# Reading a Nanobody Interface, One Mutation at a Time

The surface in question is a mostly greasy face of helices, edged by a few charged and polar side chains and two short loop stretches. It belongs to a metal-sensitive transcriptional regulator from bacteria, and the binder laid across it is a nanobody. Every structure here is computed, and every effect rests on an interface score from a structure prediction model; nothing has been measured.

Target sequence: MEVADMSLAKARAVSIYLEPELIESLQNRLNRIEGHVRGITRMLDERENCDDILVQLSAIKAALNQVTIKLLEGHMNTCLAECAATGDIEAFDHFRRSVELVMKNA

Starting binder sequence: QVQLQESGGGLVQPGGSLRLSCIASGRASSINVVGWFRQVPGKERTFVSGIIWSSGKTYYVNSVKGRFTISRDRAKNTVYLQMNSLKPEDTAVYYCAAISIELLGSYWGQGTQVTVSS

Predicted structure:
Amino acid sequence: MEVADMSLAKARAVSIYLEPELIESLQNRLNRIEGHVRGITRMLDERENCDDILVQLSAIKAALNQVTIKLLEGHMNTCLAECAATGDIEAFDHFRRSVELVMKNA
Amino acid sequence: QVQLQESGGGLVQPGGSLRLSCIASGRASSINVVGWFRQVPGKERTFVSGIIWSSGKTYYVNSVKGRFTISRDRAKNTVYLQMNSLKPEDTAVYYCAAISIELLGSYWGQGTQVTVSS
Repeated sequence: MEVADMSLAKARAVSIYLEPELIESLQNRLNRIEGHVRGITRMLDERENCDDILVQLSAIKAALNQVTIKLLEGHMNTCLAECAATGDIEAFDHFRRSVELVMKNA
Repeated sequence: QVQLQESGGGLVQPGGSLRLSCIASGRASSINVVGWFRQVPGKERTFVSGIIWSSGKTYYVNSVKGRFTISRDRAKNTVYLQMNSLKPEDTAVYYCAAISIELLGSYWGQGTQVTVSS
């Protein structure tokens, strides 16, 4: 959480970035995933059923995928905004590469 | 996959108007973002305007704000660039391009020439 405070200070700079409501939504989703991961650690410590643990891991993967897709959708706007501000197509090409990277590694 | 075809370019006098069209075919329903770009011979391709397909939100480089309007027609899978108050510096080959998250790709049209000259 203290690492997030440093990130928030950097995000306060005037820049082209994700909408505040999307940032908050993604942070909330990630905080829930973090708690879920800690819950699985406790399940292992308590020697709970492995099949139940596997189900929980699957749910975490699905939740991360949802975060990824929402982030990409929000990033489309920042990429076009950067193109508009600079006139350069670099952000447009970079967005394409980001989509390719994320989907190939999923 | 997706094919893009531009049309509507031509020769026009300063102060005139043109409307460019970019028709998408193939798996066009998967398009997420469309942009218009332009290129002067010997220079790099630069951004003109863009639109988010789902929301219709639009973006413009400062040099064309108030003169150019990007729009879309979902029924025709077409994006338009209405160019008003044209200036000699708008002379270029105009390209449309699209990105699809689902198809993991970008697609470019062949380009259409716009010449603004007295």

Numbering runs sequentially along each chain. In the starting model, the binder's V33 (CDR1) and I52 (CDR2) lie against the target's L80, with F92 and M76 close by. I99 and I101 (CDR3) reach the target's F92, F95 and L72. Framework residue F47 packs around the target's L80 and A84 and shares a backbone-to-backbone hydrogen bond with G87. "The template" means the best design so far, and each candidate is compared with it.

## 1. V34M + I99G + G105S + S106G

What happens when one CDR1 mutation, V34M, is combined with three in CDR3, I99G, G105S and S106G? The candidate scores far below the template, which stays as it is. In the template, I99 packs on the target's F92, F95 and R96, and S106 also touches R96. The model finds no dependable placement for the mutated binder, so its new contacts cannot be read. Glycine at 99 removes a whole greasy side chain, which may contribute, but the four mutations are not separated.

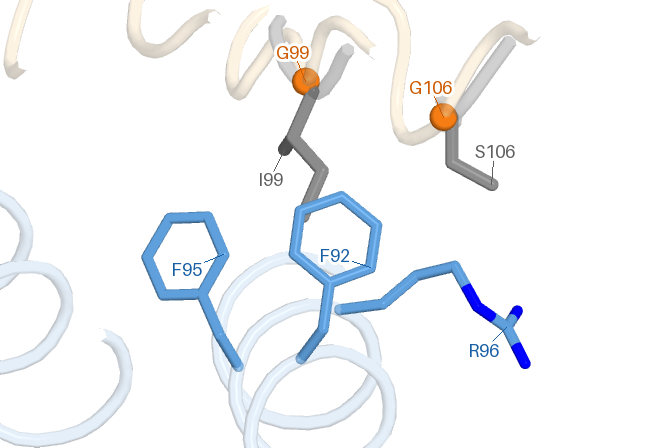
I99G and S106G near the target's F92, F95 and R96, with the old side chains in gray, the new ones in orange and the target's residues in blue. Each close-up shows one of several predicted models, with close polar atoms joined by dashes; the text counts only contacts that most of the models share.

## 2. V33L

What does one extra carbon do in CDR1, when V33 becomes leucine? V33L is predicted to boost binding, and the candidate becomes the template. V33 packs on the target's L80 and F92; L33 keeps both and adds M76 and F95. The binder's W108 also gains F92, while I101 gives up F95. The likely reason is size: the longer nonpolar chain covers more of a nonpolar patch.

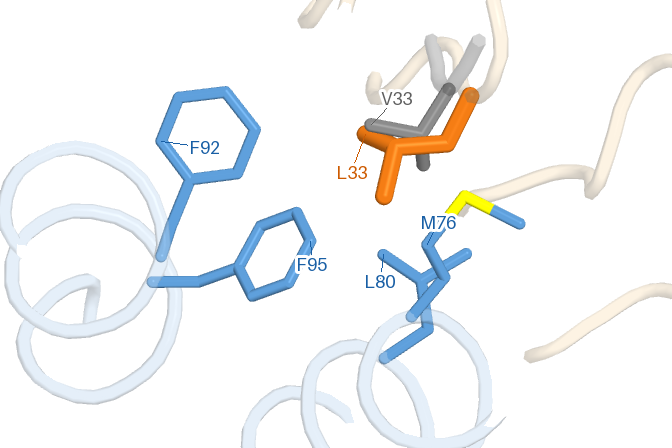
V33L beside the target's M76, L80, F92 and F95.

## 3. L33F

If leucine is in place at 33, how does an aromatic ring compare? L33F ranks lower than the template, so L33 remains. The ring still packs on the target's M76, L80 and F92 but no longer on F95. Neighbors shift too: F47 loses L80, and I52 loses M76 and N77, while Y59 picks up A84. Phenylalanine is as greasy as leucine, so its bulkier, stiffer shape is the more plausible problem.

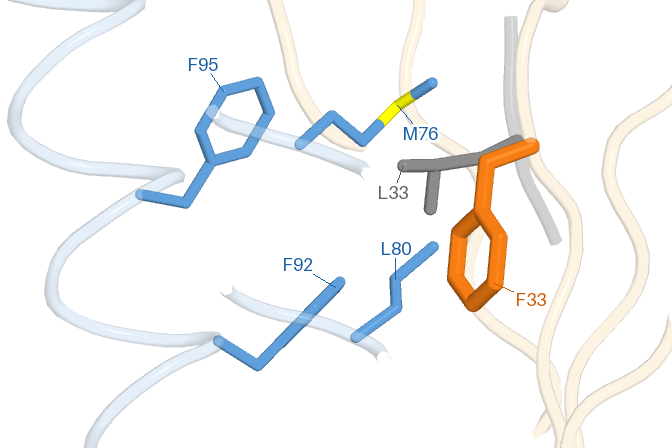
L33F beside the target's M76, L80, F92 and F95.

## 4. K57R + Y59F + L104P + S106D

What do two CDR2 mutations, K57R and Y59F, do together with two in CDR3, L104P and S106D? This candidate outperforms the template in silico and replaces it. R57 now hydrogen-bonds to the target's N77, a bond that Y59 made before; F59 keeps its packing on N77, L80 and A81. P104 adds V99 and E100 to the M103 contact L104 already had. D106 still packs on R96 and now forms a salt bridge with it, opposite charges that plausibly help. The gain belongs to the group, since no single mutation is isolated.

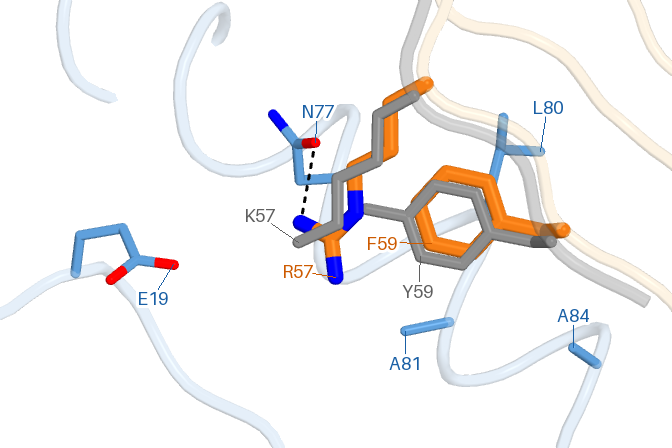
Y59F and K57R near the target's E19, N77, L80, A81 and A84.

## 5. P104L

Within that group, does the proline matter, or would the original leucine at 104 in CDR3 do as well? P104L is predicted to diminish binding, and the template keeps P104. The leucine holds the target's M103 but loses V99 and E100. The binder's I101 gains V99 yet drops E73 and M76, and D106 now lies near the target's D93, a like charge. The lost packing is the simplest explanation, and it suggests that P104 contributes to the template's score.

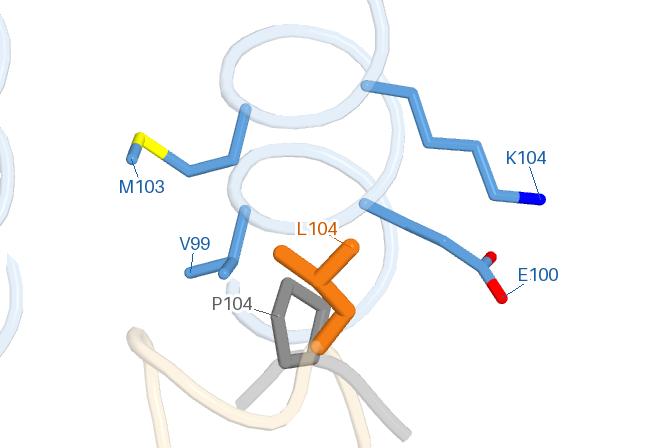
P104L near the target's V99, E100, M103 and K104.

## 6. G50A + S100L + I101A + D106E

How does the template respond to G50A in CDR2 along with S100L, I101A and D106E in CDR3? The candidate scores far below it and is set aside. I101 packs on the target's L72, E73, M76 and M103, whereas A101 only grazes V99 and M103. A50 gains packing on L80, and L100 adds nothing firm. E106 keeps R96 but loses the salt bridge and comes near D93. The shrunken side chain at 101 is a reasonable suspect, though the group does not prove it.

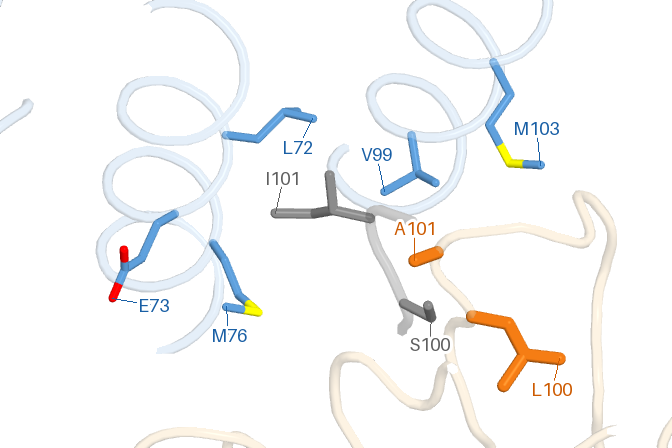
I101A and S100L near the target's L72, E73, M76, V99 and M103.

## 7. G50A

What does the CDR2 mutation G50A do by itself? It is predicted to be harmless: the score is about level with the template, which does not change. G50 only grazes the target's L80, while A50 packs on it. In exchange, F47 loses its L80 contact and I101 loses M76. One small nonpolar methyl group apparently fits here, with gains and losses roughly in balance.

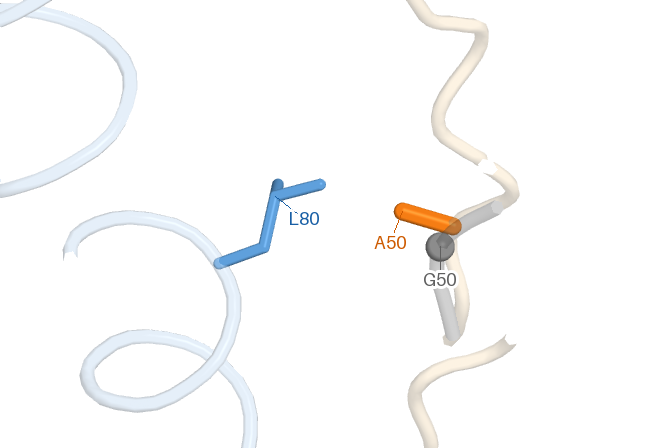
G50A beside the target's L80.

## 8. L33Q + G50L + I52A + P104W

What if three loops change at once, with L33Q in CDR1, G50L and I52A in CDR2, and P104W in CDR3? The result falls far below the template, which stands. Before the change, L33 and I52 share the greasy ground around the target's M76 and L80, and P104 covers V99, E100 and M103. Afterward the predicted docking is too uncertain to interpret. Polar glutamine replacing leucine on a nonpolar patch may be part of the cause, but any of the four could be.

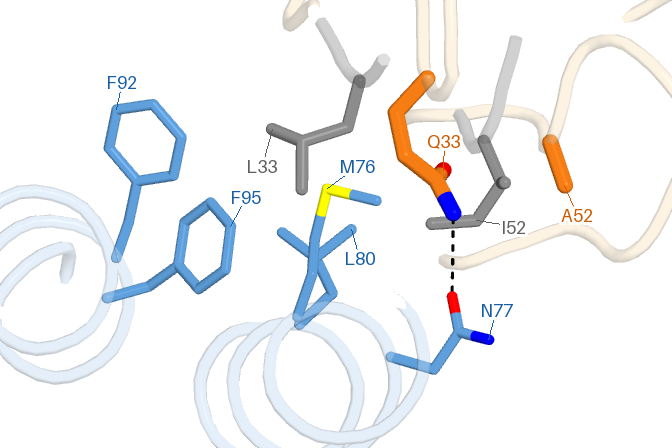
L33Q and I52A near the target's M76, N77, L80, F92 and F95.

## 9. G50R

Can position 50 in CDR2 carry a long, positively charged side chain? G50R is predicted to be very harmful, and G50 stays in the template. The glycine sits lightly against the target's L80. With arginine, the model no longer offers a trustworthy complex. A likely reason is that a bulky, charged group has no comfortable place beside a leucine in so tight a spot.

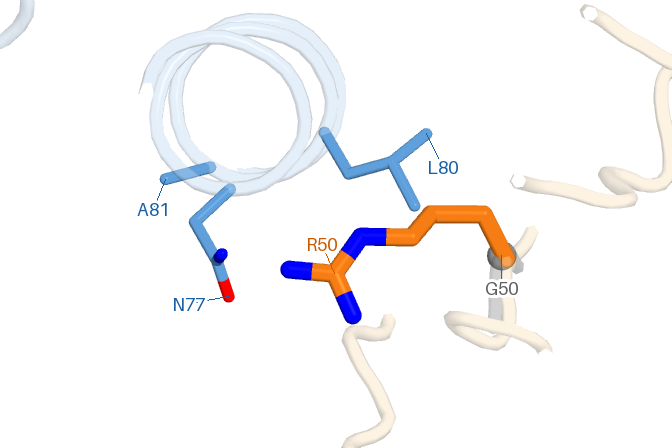
G50R laid onto the earlier design's pose, near the target's N77, L80 and A81.

## 10. N32L + L33F + I99L + I101L

What if the loops are refilled with other greasy side chains, N32L and L33F in CDR1, I99L and I101L in CDR3? The candidate underperforms in silico, so the template holds. L32 keeps the target's M76 and adds V99, and L99 keeps all its contacts. But F33 loses M76 and F95, and L101 retains only M103 of four partners. F33 alone already scores lower, so it may account for part of the drop; greasiness without the right shape seems insufficient.

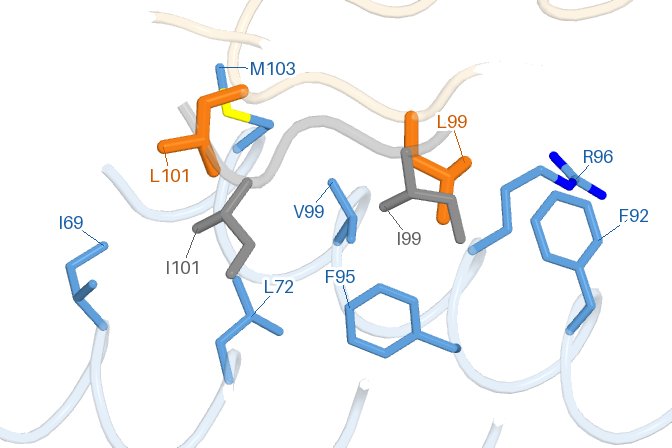
I101L and I99L near the target's L72, F92, F95, R96, V99 and M103.

## 11. L33V + G50S + S100Y + G105N

How does the template fare with L33V in CDR1, G50S in CDR2, and S100Y and G105N in CDR3? It is far better without them: the candidate ranks much lower. V33 keeps the target's M76 and L80 but loses F92 and F95. S50, Y100 and N105 make only glancing contact. Elsewhere N32 loses M76, F47 loses L80 and I52 loses N77, against one gain, I99 on V99. The shorter valine probably covers less of the patch, but the size of the fall cannot be assigned to it.

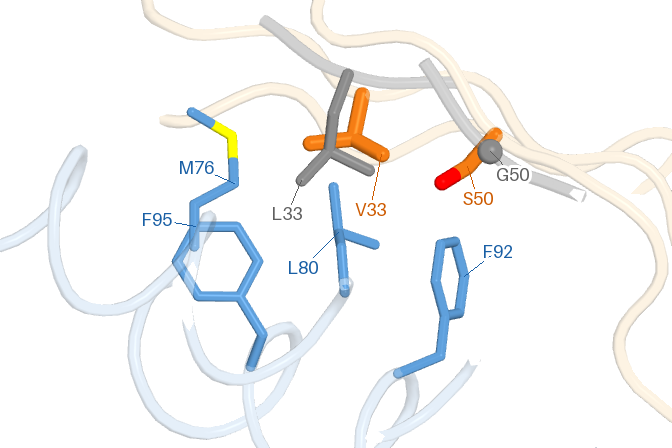
L33V and G50S near the target's M76, L80, F92 and F95.

## 12. N32D + I51V + I99V + D106E

What follows from four conservative mutations, N32D in CDR1, I51V in CDR2, and I99V and D106E in CDR3? Nothing much: the score is about equal, and the template is kept. D32 still packs on the target's M76, and V51 sits as lightly by L80 as I51 did. V99 holds F92 and F95 but releases R96, while E106 packs on R96 without the salt bridge. The contacts do not explain why these losses cost so little, though the side chains do keep their general character.

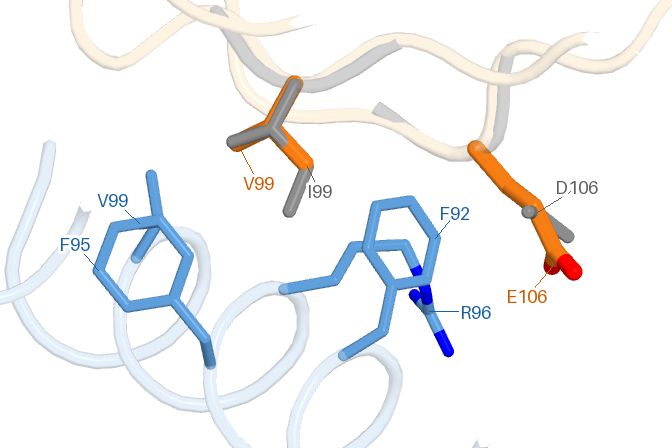
I99V and D106E near the target's F92, F95, R96 and V99.

## 13. L33P

Could a proline stand in for the leucine at 33 in CDR1? L33P scores below the template, and L33 is retained. Leucine's packing on the target's M76, L80, F92 and F95 disappears, for P33 has no lasting contact with the target. R57 does gain a salt bridge with the target's E19, but that evidently does not compensate. Losing greasy cover over the central patch is the likely cost.

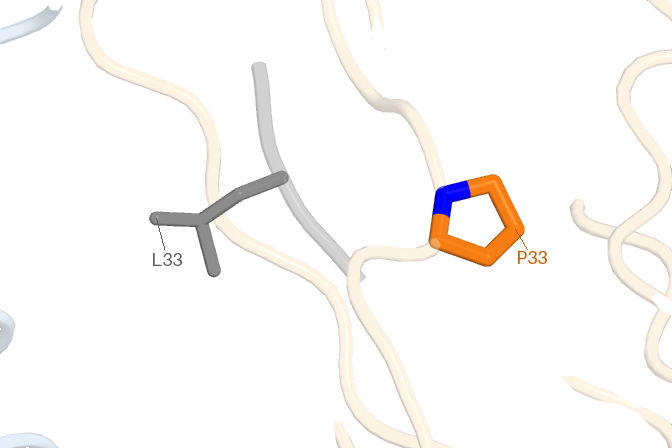
L33P, with the old binder laid onto the new pose; no target residue is close enough to be drawn.

## 14. G50E

If position 50 in CDR2 receives a negative charge, what changes? G50E is predicted to be severely harmful, and the template keeps its glycine. As with arginine, the light touch on the target's L80 gives way to a complex the model cannot place reliably. Since both charges fail where alanine is tolerated, size and charge together are the probable obstacle, rather than the sign of the charge.

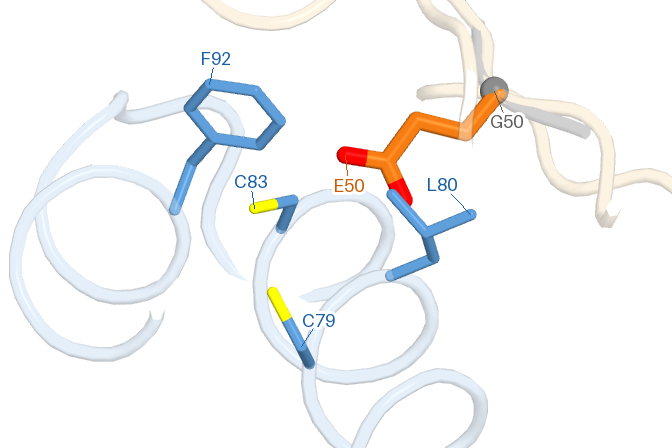
G50E laid onto the earlier design's pose, near the target's C79, L80, C83 and F92.

## 15. I101M

Is isoleucine essential at 101 in CDR3, or will methionine serve? I101M scores on a par with the template, which remains unchanged. The contacts do move: M101 keeps the target's L72 and gains V99, but leaves E73, M76 and M103. Methionine is also nonpolar and of similar bulk, which may be why the exchange is neutral.

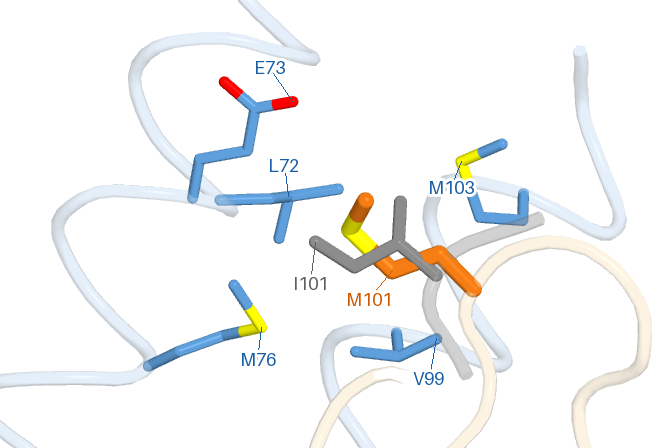
I101M near the target's L72, E73, M76, V99 and M103.

## 16. G105E

What does a negative charge do at 105, toward the end of CDR3? G105E makes no real difference to the score, and the template stays. G105 lightly touches the target's R96 and E100; E105 lightly touches R96 and K104. I101 loses M76 in the process. A negative group near two positive ones is plausible company, which may be why it is tolerated.

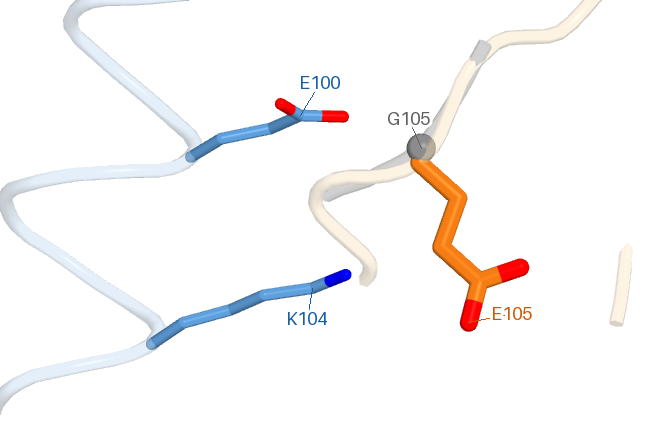
G105E near the target's E100 and K104.

## 17. N32H + I52L + F59H + D106N

How do N32H in CDR1, I52L and F59H in CDR2, and D106N in CDR3 act together? They are predicted to diminish binding, so none is adopted. H32 and L52 keep their predecessors' contacts. H59 gains a hydrogen bond to the target's N77 and still packs on L80 and A81, but no longer on N77, where R57 now packs. N106 touches R96 without a salt bridge. Histidine is more polar than phenylalanine, which may suit this greasy spot less, but the group leaves that open.

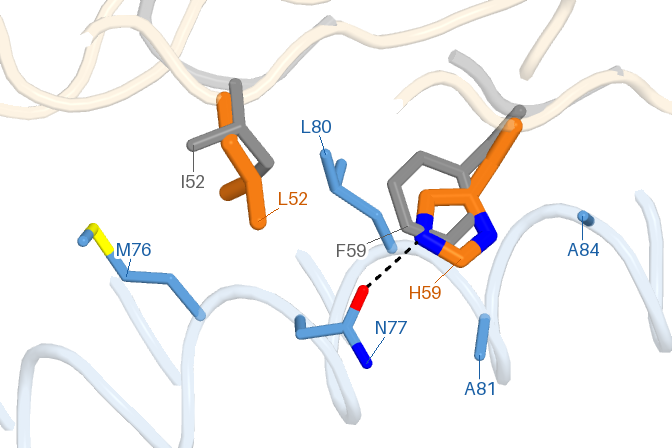
F59H and I52L near the target's M76, N77, L80, A81 and A84.

## 18. L33Y + I51L + I99V + D106R

What if L33Y and I51L, in CDR1 and CDR2, join I99V and D106R in CDR3? The candidate ranks far lower, and the template is untouched. Y33 loses the target's F95, V99 loses R96, and L51 has no steady contact. I101 drops M76 and M103, and F47 drops L80. Most tellingly, R106 replaces a salt bridge with a like charge beside R96. That repulsion is a probable contributor, not a proven sole cause.

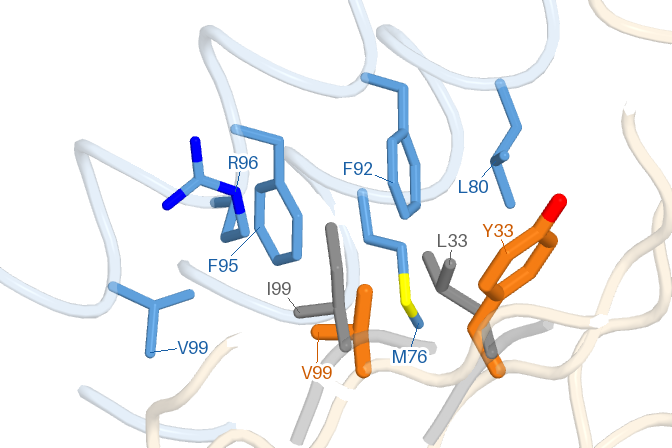
L33Y and I99V near the target's M76, L80, F92, F95, R96 and V99.

## 19. L33V + F59Y + P104L + G105S

What if positions 33, 59 and 104 return to their starting residues, through L33V, F59Y and P104L, with G105S added? The candidate scores far below the template, which stands. V33 loses the target's F92 and F95, L104 loses V99 and E100, and S105 makes no steady contact. Y59 regains its hydrogen bond to N77, but R57 loses its own. Reduced nonpolar cover at 33 and 104 fits the fall, since P104L alone also scores lower.

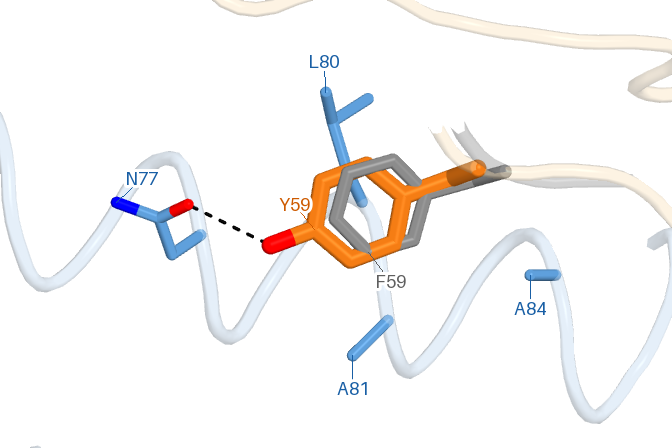
F59Y near the target's N77, L80, A81 and A84.

## The design that stands

The overall best is the candidate from the fourth trial, which carries V33L + K57R + Y59F + L104P + S106D relative to the start. It scores above the starting design, and its predicted interface is confident.

Final binder sequence: QVQLQESGGGLVQPGGSLRLSCIASGRASSINLVGWFRQVPGKERTFVSGIIWSSGRTFYVNSVKGRFTISRDRAKNTVYLQMNSLKPEDTAVYYCAAISIELPGDYWGQGTQVTVSS

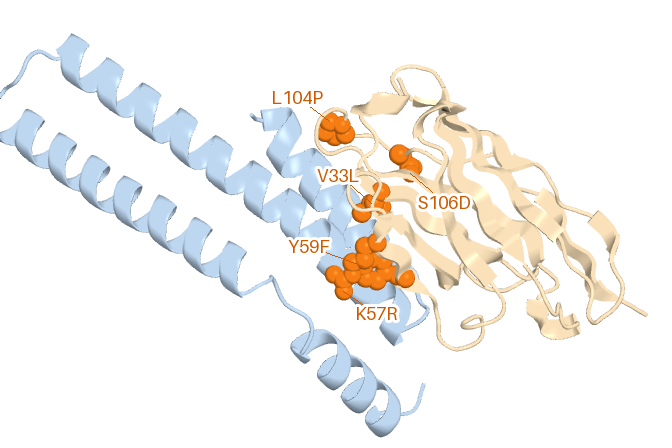
The whole final complex, with the target in pale blue, the binder in pale orange and the side chains that differ from the start as orange spheres.

## What this target wants from a binder

The predictions favor a greasy core of matched shape. At 33, facing the target's M76, L80, F92 and F95, leucine does best; valine, phenylalanine and proline each score lower in a direct comparison, while tyrosine and glutamine appear only in losing groups. Position 101 wants a sizable nonpolar chain, isoleucine or methionine, and alanine there is suspect. Position 99 also suits a nonpolar residue: valine appears in one harmless group and one losing group.

Position 50 needs to be tiny. Glycine and alanine score alike, while arginine and glutamate ruin the predicted complex. At 59, an aromatic ring lies well over the target's L80 and A81, with phenylalanine in the best design. At 104, proline is favored over leucine.

The rim calls for charge and polarity. Aspartate at 106 pairs with the target's R96; glutamate is tolerated in one group, but a positive charge there is best avoided. Arginine at 57 reaches N77, though its share of the gain is untested. The binder's F37, F47 and W108 complete the interface and are never varied, so their importance is inferred from contacts alone.